The surface this nanobody covers lies on the ATP-cone domain of the transcriptional repressor NrdR from Thermosipho melanesiensis. It is mostly helical, mixing nonpolar and charged side chains, with lysine-rich strands and a loop alongside. Every structure and every shift in binding described here comes from computation, not measurement.

Target sequence: VFVVKKDGKREKFDRAKILNGVMKACEKTNVTLEEIEKLVDDVVNDVQKSGNLEILTLEIGKLVMEKLKKLNGVAYVRFASVYKDFREIDQ

Starting nanobody: EVQLVESGGGLVQTGDSLRLSCAASGSDISNFEAAWFRQAPGKQRELVARVTSSGRADYADFAKVRFTISRDTAKQTVYLQMSSLRPEDTAVYYCAVRGEFAAYWGQGTQVTVSS

Modelled complex:
């Protein structure tokens, strides 16, 4: 599966980038590493089950946000801010 | 994955110029959006300037004339050139970059402008 970036460039799907982003969002929260790993595995499974050869970075971000919202509200807000105007992520 | 270190701050007088630098390490930030923020004592953090990966810059109103954001992709460094400094510019200045799934912040560099 290839990831299509905002600028149209393609990269091979990389679980580690997703994991690092979720871990960053969960800093100083009560979310455990085990919960983070489970969430990331669920995202990977959703991407693979879609059967698509390509997926947009934003689509992956939306999958992560859906799962984070159920897991921890603070982590959700932090992760979602990555996709907002830079001015808004200054919180 | 990405670490940011700001430098170039210090104590200067009204009217002076300073250039702040933000050095990135860990991963390539060439495709990241970059920004400078500042926070004065007792105030909320505010955007100063931002620059896209393609080089398009955008500024807060107070910065449009006096400040310039730029980047050097080869050195993985983001700059803020500040001129005609005023006491009101006294603040901690923070660098930030935004990647695909995360944003990263530096620890800040103090700029103090005396009369």

Residues are numbered sequentially along each chain, not by an antibody scheme. All changes are in the binder, mostly in its binding loops, CDR1 to CDR3.

The first candidate carries Phe101→His/Ala103→Tyr in CDR3. Phe101 rests against target Lys17, Ile18, Thr57, Ile60 and Phe79, while Ala103 grazes target Lys24, Val82 and Ile89. Once these changes are in the sequence, predicted affinity is much lower. No reliable pose emerges, but polar histidine plausibly suits this largely nonpolar pocket poorly.

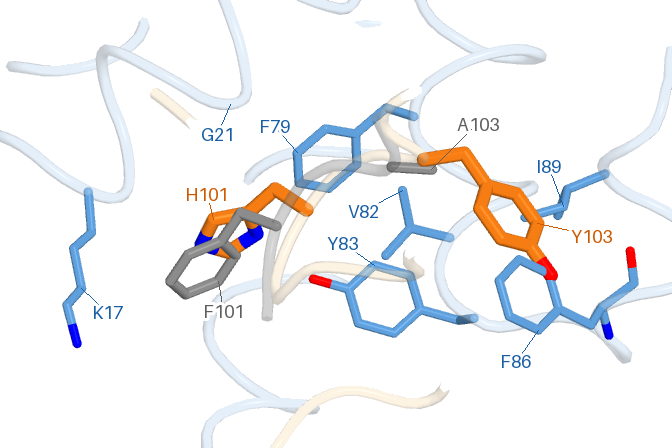
Phe101→His/Ala103→Tyr laid onto the earlier pose, with old side chains gray, new ones orange and target residues, including Lys17, Phe79 and Val82, blue. Here and below, any dashes link polar atoms that lie close in one sampled model; some don't hold up in repeat predictions, and the text doesn't count them.

Next comes Val97→Ile/Arg98→Asp. Val97 brushes target Phe86, whereas Arg98 lies against target Val82, Phe86 and Ile89 and hydrogen-bonds to the backbone of target Val82 and Lys84. The change seems to hurt predicted binding. The new contacts are uncertain, but aspartate lacks arginine's reach and hydrogen-bond donors.

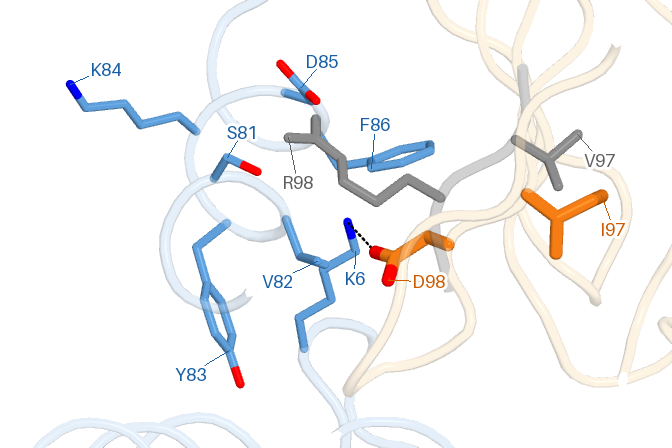
Val97→Ile/Arg98→Asp beside target Val82, Lys84 and Phe86.

It is through Asp58→Ser/Phe101→Ile that the binder is next modified, at a light CDR2 contact with target Arg87 and at the pocket. Its computed affinity falls sharply. The model cannot place it with confidence; perhaps branched isoleucine, though nonpolar, cannot stand in for a flat ring.

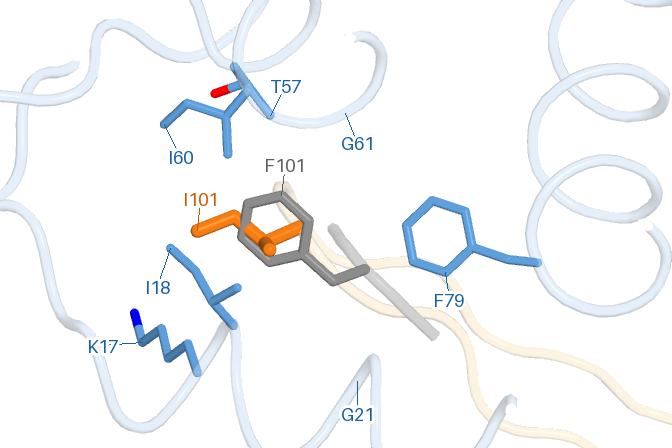
Phe101→Ile among target Ile18, Ile60 and Phe79.

Arg98→Leu/Ala103→Ile replaces two residues that meet target Val82 and Ile89. The expected effect on affinity is strongly detrimental. With no dependable structure, one possible reason is that leucine's side chain cannot hydrogen-bond to the target backbone.

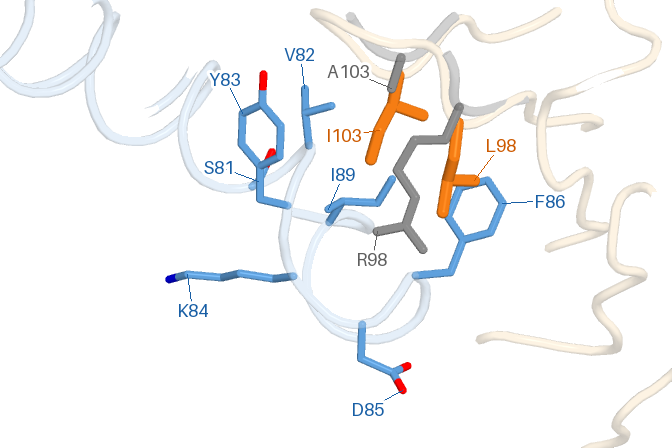
Arg98→Leu/Ala103→Ile on the earlier pose, near target Val82, Phe86 and Ile89.

Arg98→Tyr/Gly99→Arg moves the arginine one place along, replacing a glycine that skims target Val82. With these in the sequence, modelled affinity is far lower. The pose is unresolved, but the shifted arginine may miss its partners, and the loop may need glycine's flexibility.

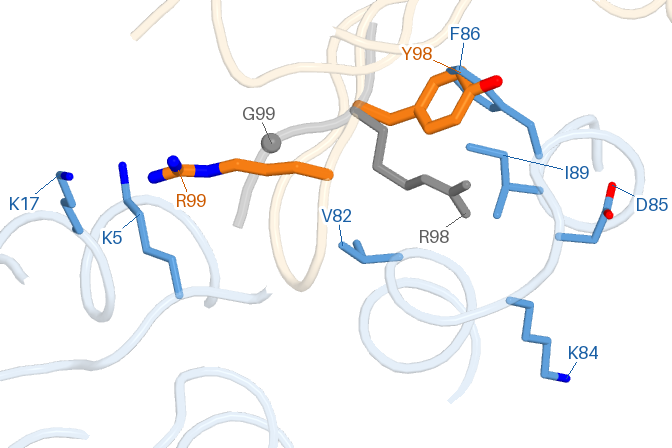
Arg98→Tyr/Gly99→Arg on the earlier pose, near target Lys5, Lys17 and Val82.

Asp58→Asn/Glu100→Trp alters the light contact with target Arg87 and a much busier position. Glu100 forms salt bridges with target Lys5 and Lys17, touches target Thr57, sits near target Glu11 and hydrogen-bonds through its backbone to target Tyr83. The change appears to hurt computed binding. No pose is trustworthy, though leaving the lysines without an acid is a likely cost.

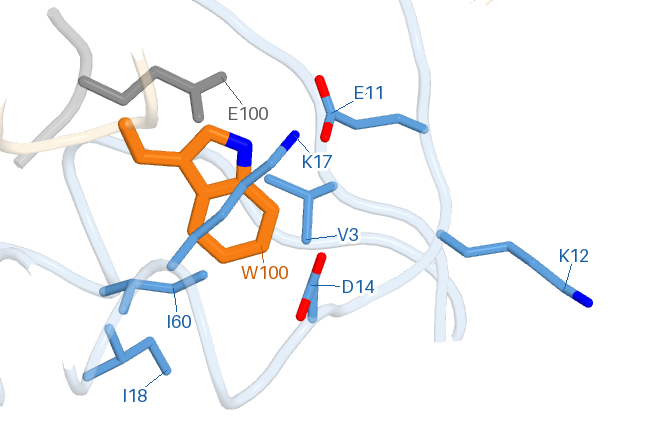
Glu100→Trp near target Glu11, Lys17 and Ile60.

Through Asn31→Thr/Phe101→Met, the binder changes at a faint CDR1 contact with target Lys5 and again at the pocket. Its predicted affinity drops steeply. Its placement is uncertain; flexible methionine probably fills the pocket less well than a rigid ring.

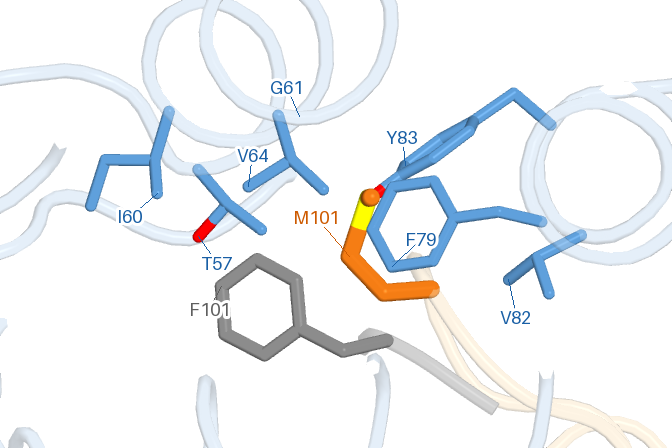
Phe101→Met on the earlier pose, among target Thr57, Ile60 and Phe79.

Val97→Ile/Arg98→Tyr revisits the pair next to target Phe86. The predicted effect on affinity is severely detrimental. Contacts cannot be assigned, but both candidates with Tyr98 fare badly, suggesting that a ring does not replace this arginine.

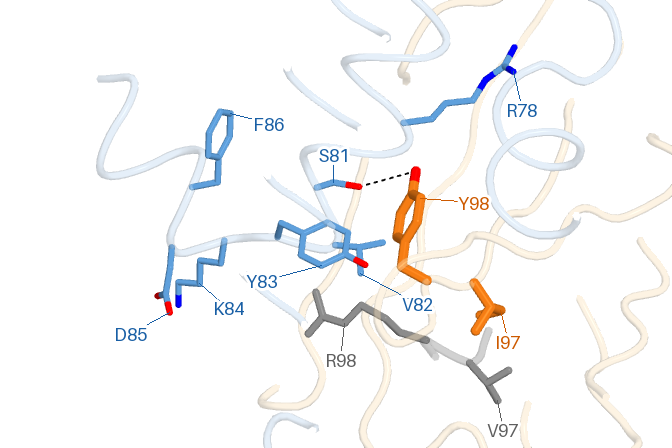
Val97→Ile/Arg98→Tyr beside target Val82, Lys84 and Phe86.

In Phe32→Tyr/Ala102→Val, the CDR1 phenylalanine has no lasting target contact, and the alanine leans on target Lys24. Once both changes are in, predicted affinity is much higher, and this candidate replaces the starting design as the running best.

Tyr32 still makes no lasting contact, while Val102 meets the same lysine, perhaps covering more of its hydrocarbon stem. Binder Glu1 and Glu33 gain salt bridges to target Lys24 and Lys6 respectively, and binder Phe37 reaches target Asp85. Binder Arg50 loses its bridge to target Asp85 and its packing against target Phe86, and binder Arg98 loses its hydrogen bond to target Lys84. Neither change can take sole credit.

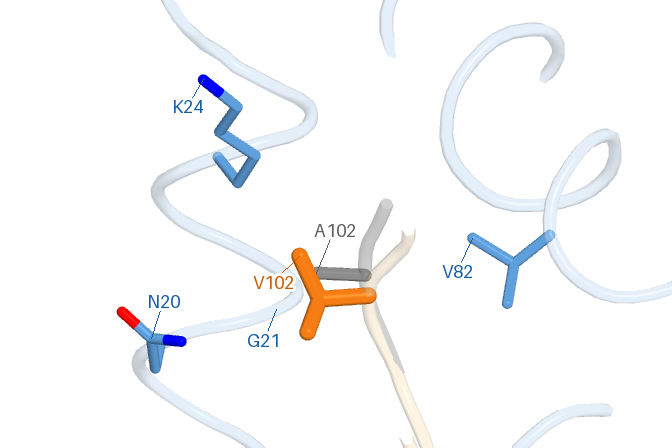
Ala102→Val near target Asn20, Gly21 and Lys24.

On this new background comes Ala96→Leu/Glu100→Ala. Ala96 sits against target Phe86, and Glu100 pairs with target Lys17. The change seems to hurt modelled binding badly. Without a settled pose, we can only infer that leucine crowds the target's ring, that the lost charge matters, or both.

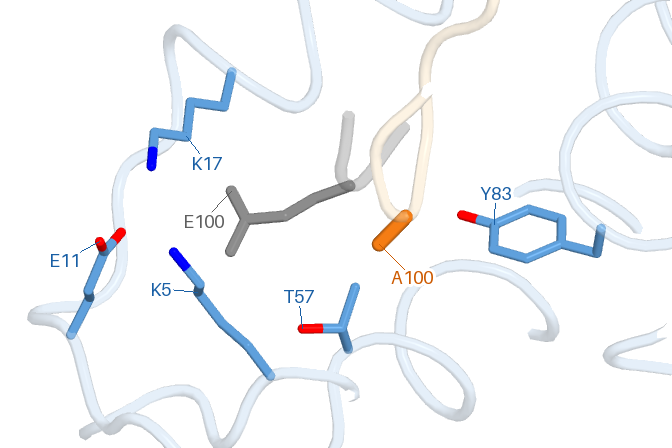
Glu100→Ala on the earlier pose, near target Lys5, Lys17 and Thr57.

Phe101→Ala/Val102→Thr modifies the binder at the pocket and at its contact with target Lys24, and expected affinity falls a long way. No convincing complex results. Alanine presumably leaves the pocket empty, while threonine makes the neighbouring contact more polar.

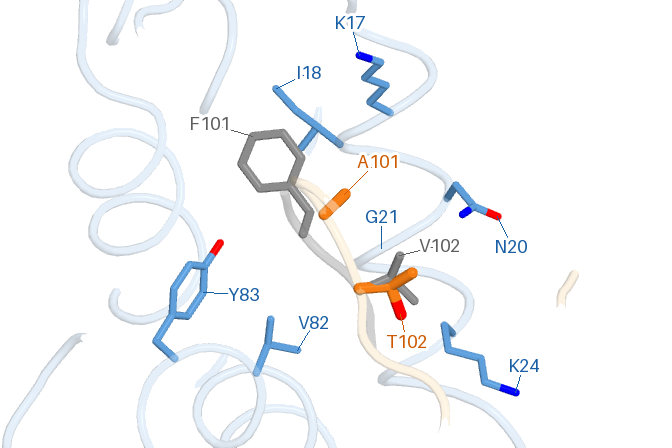
Phe101→Ala/Val102→Thr on the earlier pose, near target Lys17, Ile18 and Lys24.

Glu33→Tyr/Arg98→Met replaces residues that both touch target Phe86 and form salt bridges to target Lys6 and Glu88 respectively. The computed effect on affinity is highly detrimental. The geometry is uncertain, but neutral replacements cannot keep either bridge, which may explain the loss.

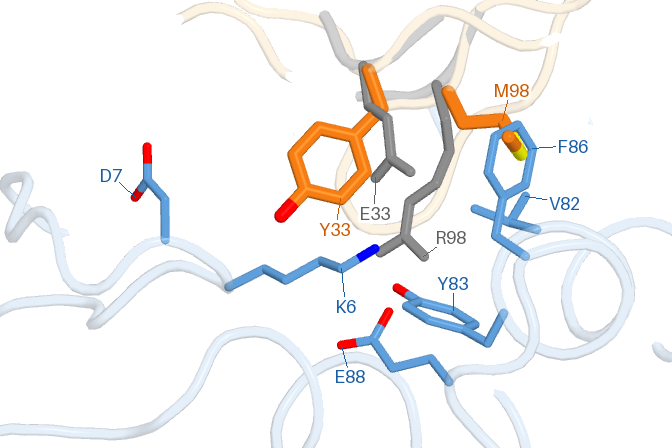
Glu33→Tyr/Arg98→Met on the earlier pose, near target Lys6, Phe86 and Glu88.

Now consider Arg50→Trp/Glu100→Asp. Arg50, in CDR2, hydrogen-bonds to the backbone of target Phe86 but lies near the like charge of target Lys6, and Glu100 bridges to target Lys17. With both changes in place, predicted affinity is higher, and they join the running best.

Trp50 settles against target Ile89, and Asp100 bridges to both target Lys5 and Lys17. Binder Leu47 also reaches target Ile89, and binder Arg98 trades target Glu88 for Asp90. Binder Glu33 and Ala35 leave target Phe86, the former now near the like charge of target Asp90. The gain may reflect less repulsion from the lysine, new nonpolar packing or a better-placed acid.

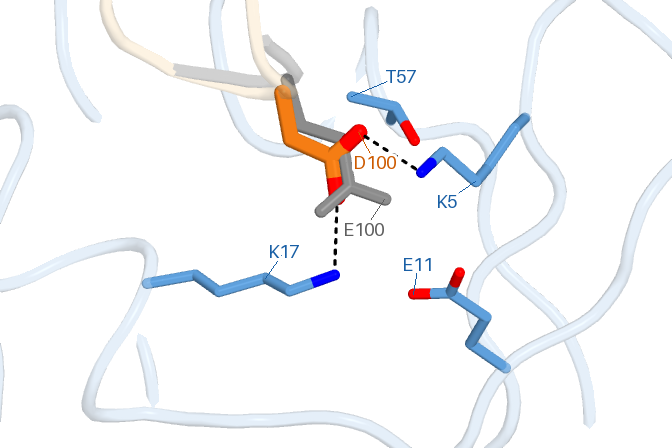
Glu100→Asp among target Lys5, Glu11, Lys17 and Thr57.

Phe101→Pro/Tyr104→Thr removes two CDR3 aromatic rings, one in the pocket and one against target Lys24. The change seems to hurt predicted binding greatly. No pose is secure; both replacements offer less surface, and proline may also distort the loop.

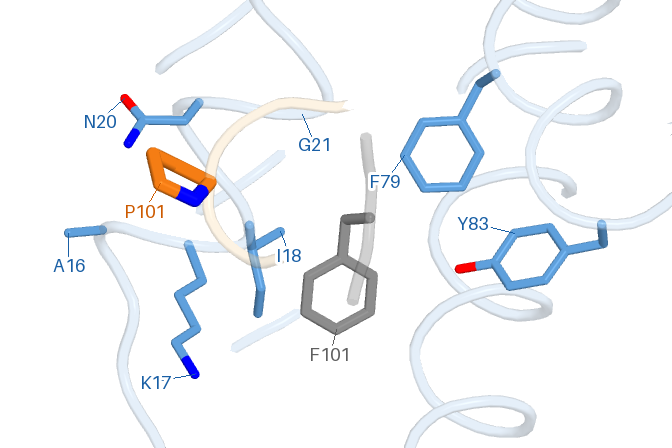
Phe101→Pro on the earlier pose, near target Lys17, Ile18 and Phe79.

Through Trp50→Tyr/Arg98→Tyr, the binder changes where it meets target Ile89 and where it holds target Val82, Phe86 and Asp90. Its modelled affinity plunges. The new contacts are unknown, but the earlier Tyr98 candidates point to the missing arginine.

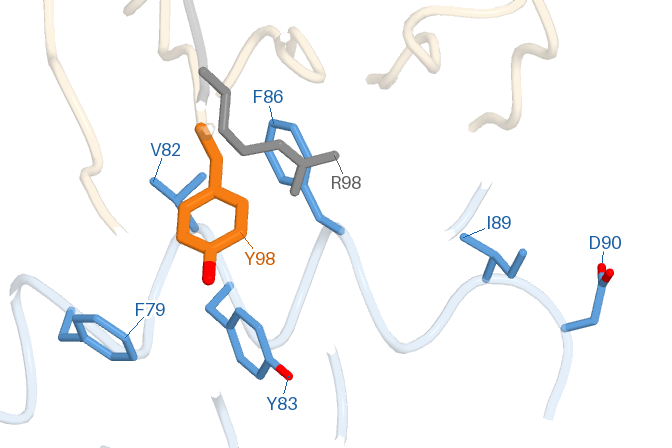
Arg98→Tyr beside target Val82, Phe86 and Asp90.

In Ser53→Thr/Val97→Ile, the CDR2 serine hydrogen-bonds to target Lys9, and the valine now has no persistent target contact. The expected effect on affinity is beneficial, so both enter the running best.

Thr53 only grazes target Asp7 and Lys9, Ile97 makes no persistent contact, and binder Asp100 gains packing against target Lys5. These contacts do not readily explain the gain. Since Ile97 is tolerated here, its earlier pairings probably suffer from losing Arg98.

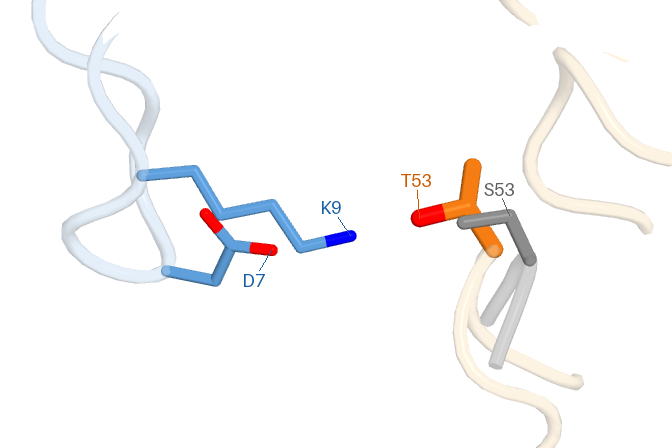
Ser53→Thr near target Asp7 and Lys9.

Arg98→His/Asp100→Asn replaces the arginine paired with target Asp90 and the acid paired with target Lys5 and Lys17. Once these are in the sequence, computed affinity is far lower. The pose is undetermined, but asparagine keeps aspartate's size without its charge, and histidine is short and mostly neutral, so lost salt bridges are a likely cause.

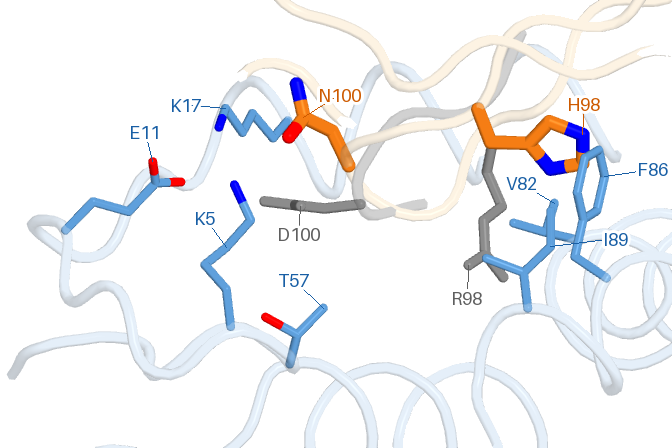
Arg98→His/Asp100→Asn on the earlier pose, near target Lys5, Lys17 and Phe86.

The overall best carries Phe32→Tyr/Arg50→Trp/Ser53→Thr/Val97→Ile/Glu100→Asp/Ala102→Val. Its interface is confidently modelled, and it is predicted to bind far better than the start.

Final sequence: EVQLVESGGGLVQTGDSLRLSCAASGSDISNYEAAWFRQAPGKQRELVAWVTTSGRADYADFAKVRFTISRDTAKQTVYLQMSSLRPEDTAVYYCAIRGDFVAYWGQGTQVTVSS

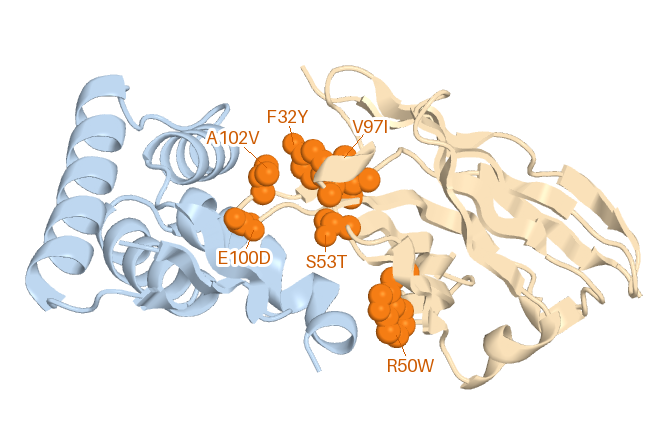
The whole final complex, with the target pale blue, the binder pale orange and side chains that differ from the start as orange spheres.

Against this target, the predictions favor an interface built on CDR3. Binder Phe101 fills the pocket around target Ile18, Ile60 and Phe79. Binder Arg98 lies against target Phe86 while reaching the backbone of target Val82 and the charge of target Asp90. An acid at binder position 100, aspartate in the best design, faces target Lys5 and Lys17.

Around this core, the favored design adds nonpolar packing, with binder Val102 and Tyr104 on target Lys24, binder Leu47 and Trp50 on target Ile89, and binder Phe37, Ala96, Ala103 and Trp105 around target Phe86. Because every candidate pairs two changes, individual roles remain inferences. Still, predicted binding weakens whenever the binder loses Phe101, Arg98 or the negative charge at position 100, so those are the changes to avoid.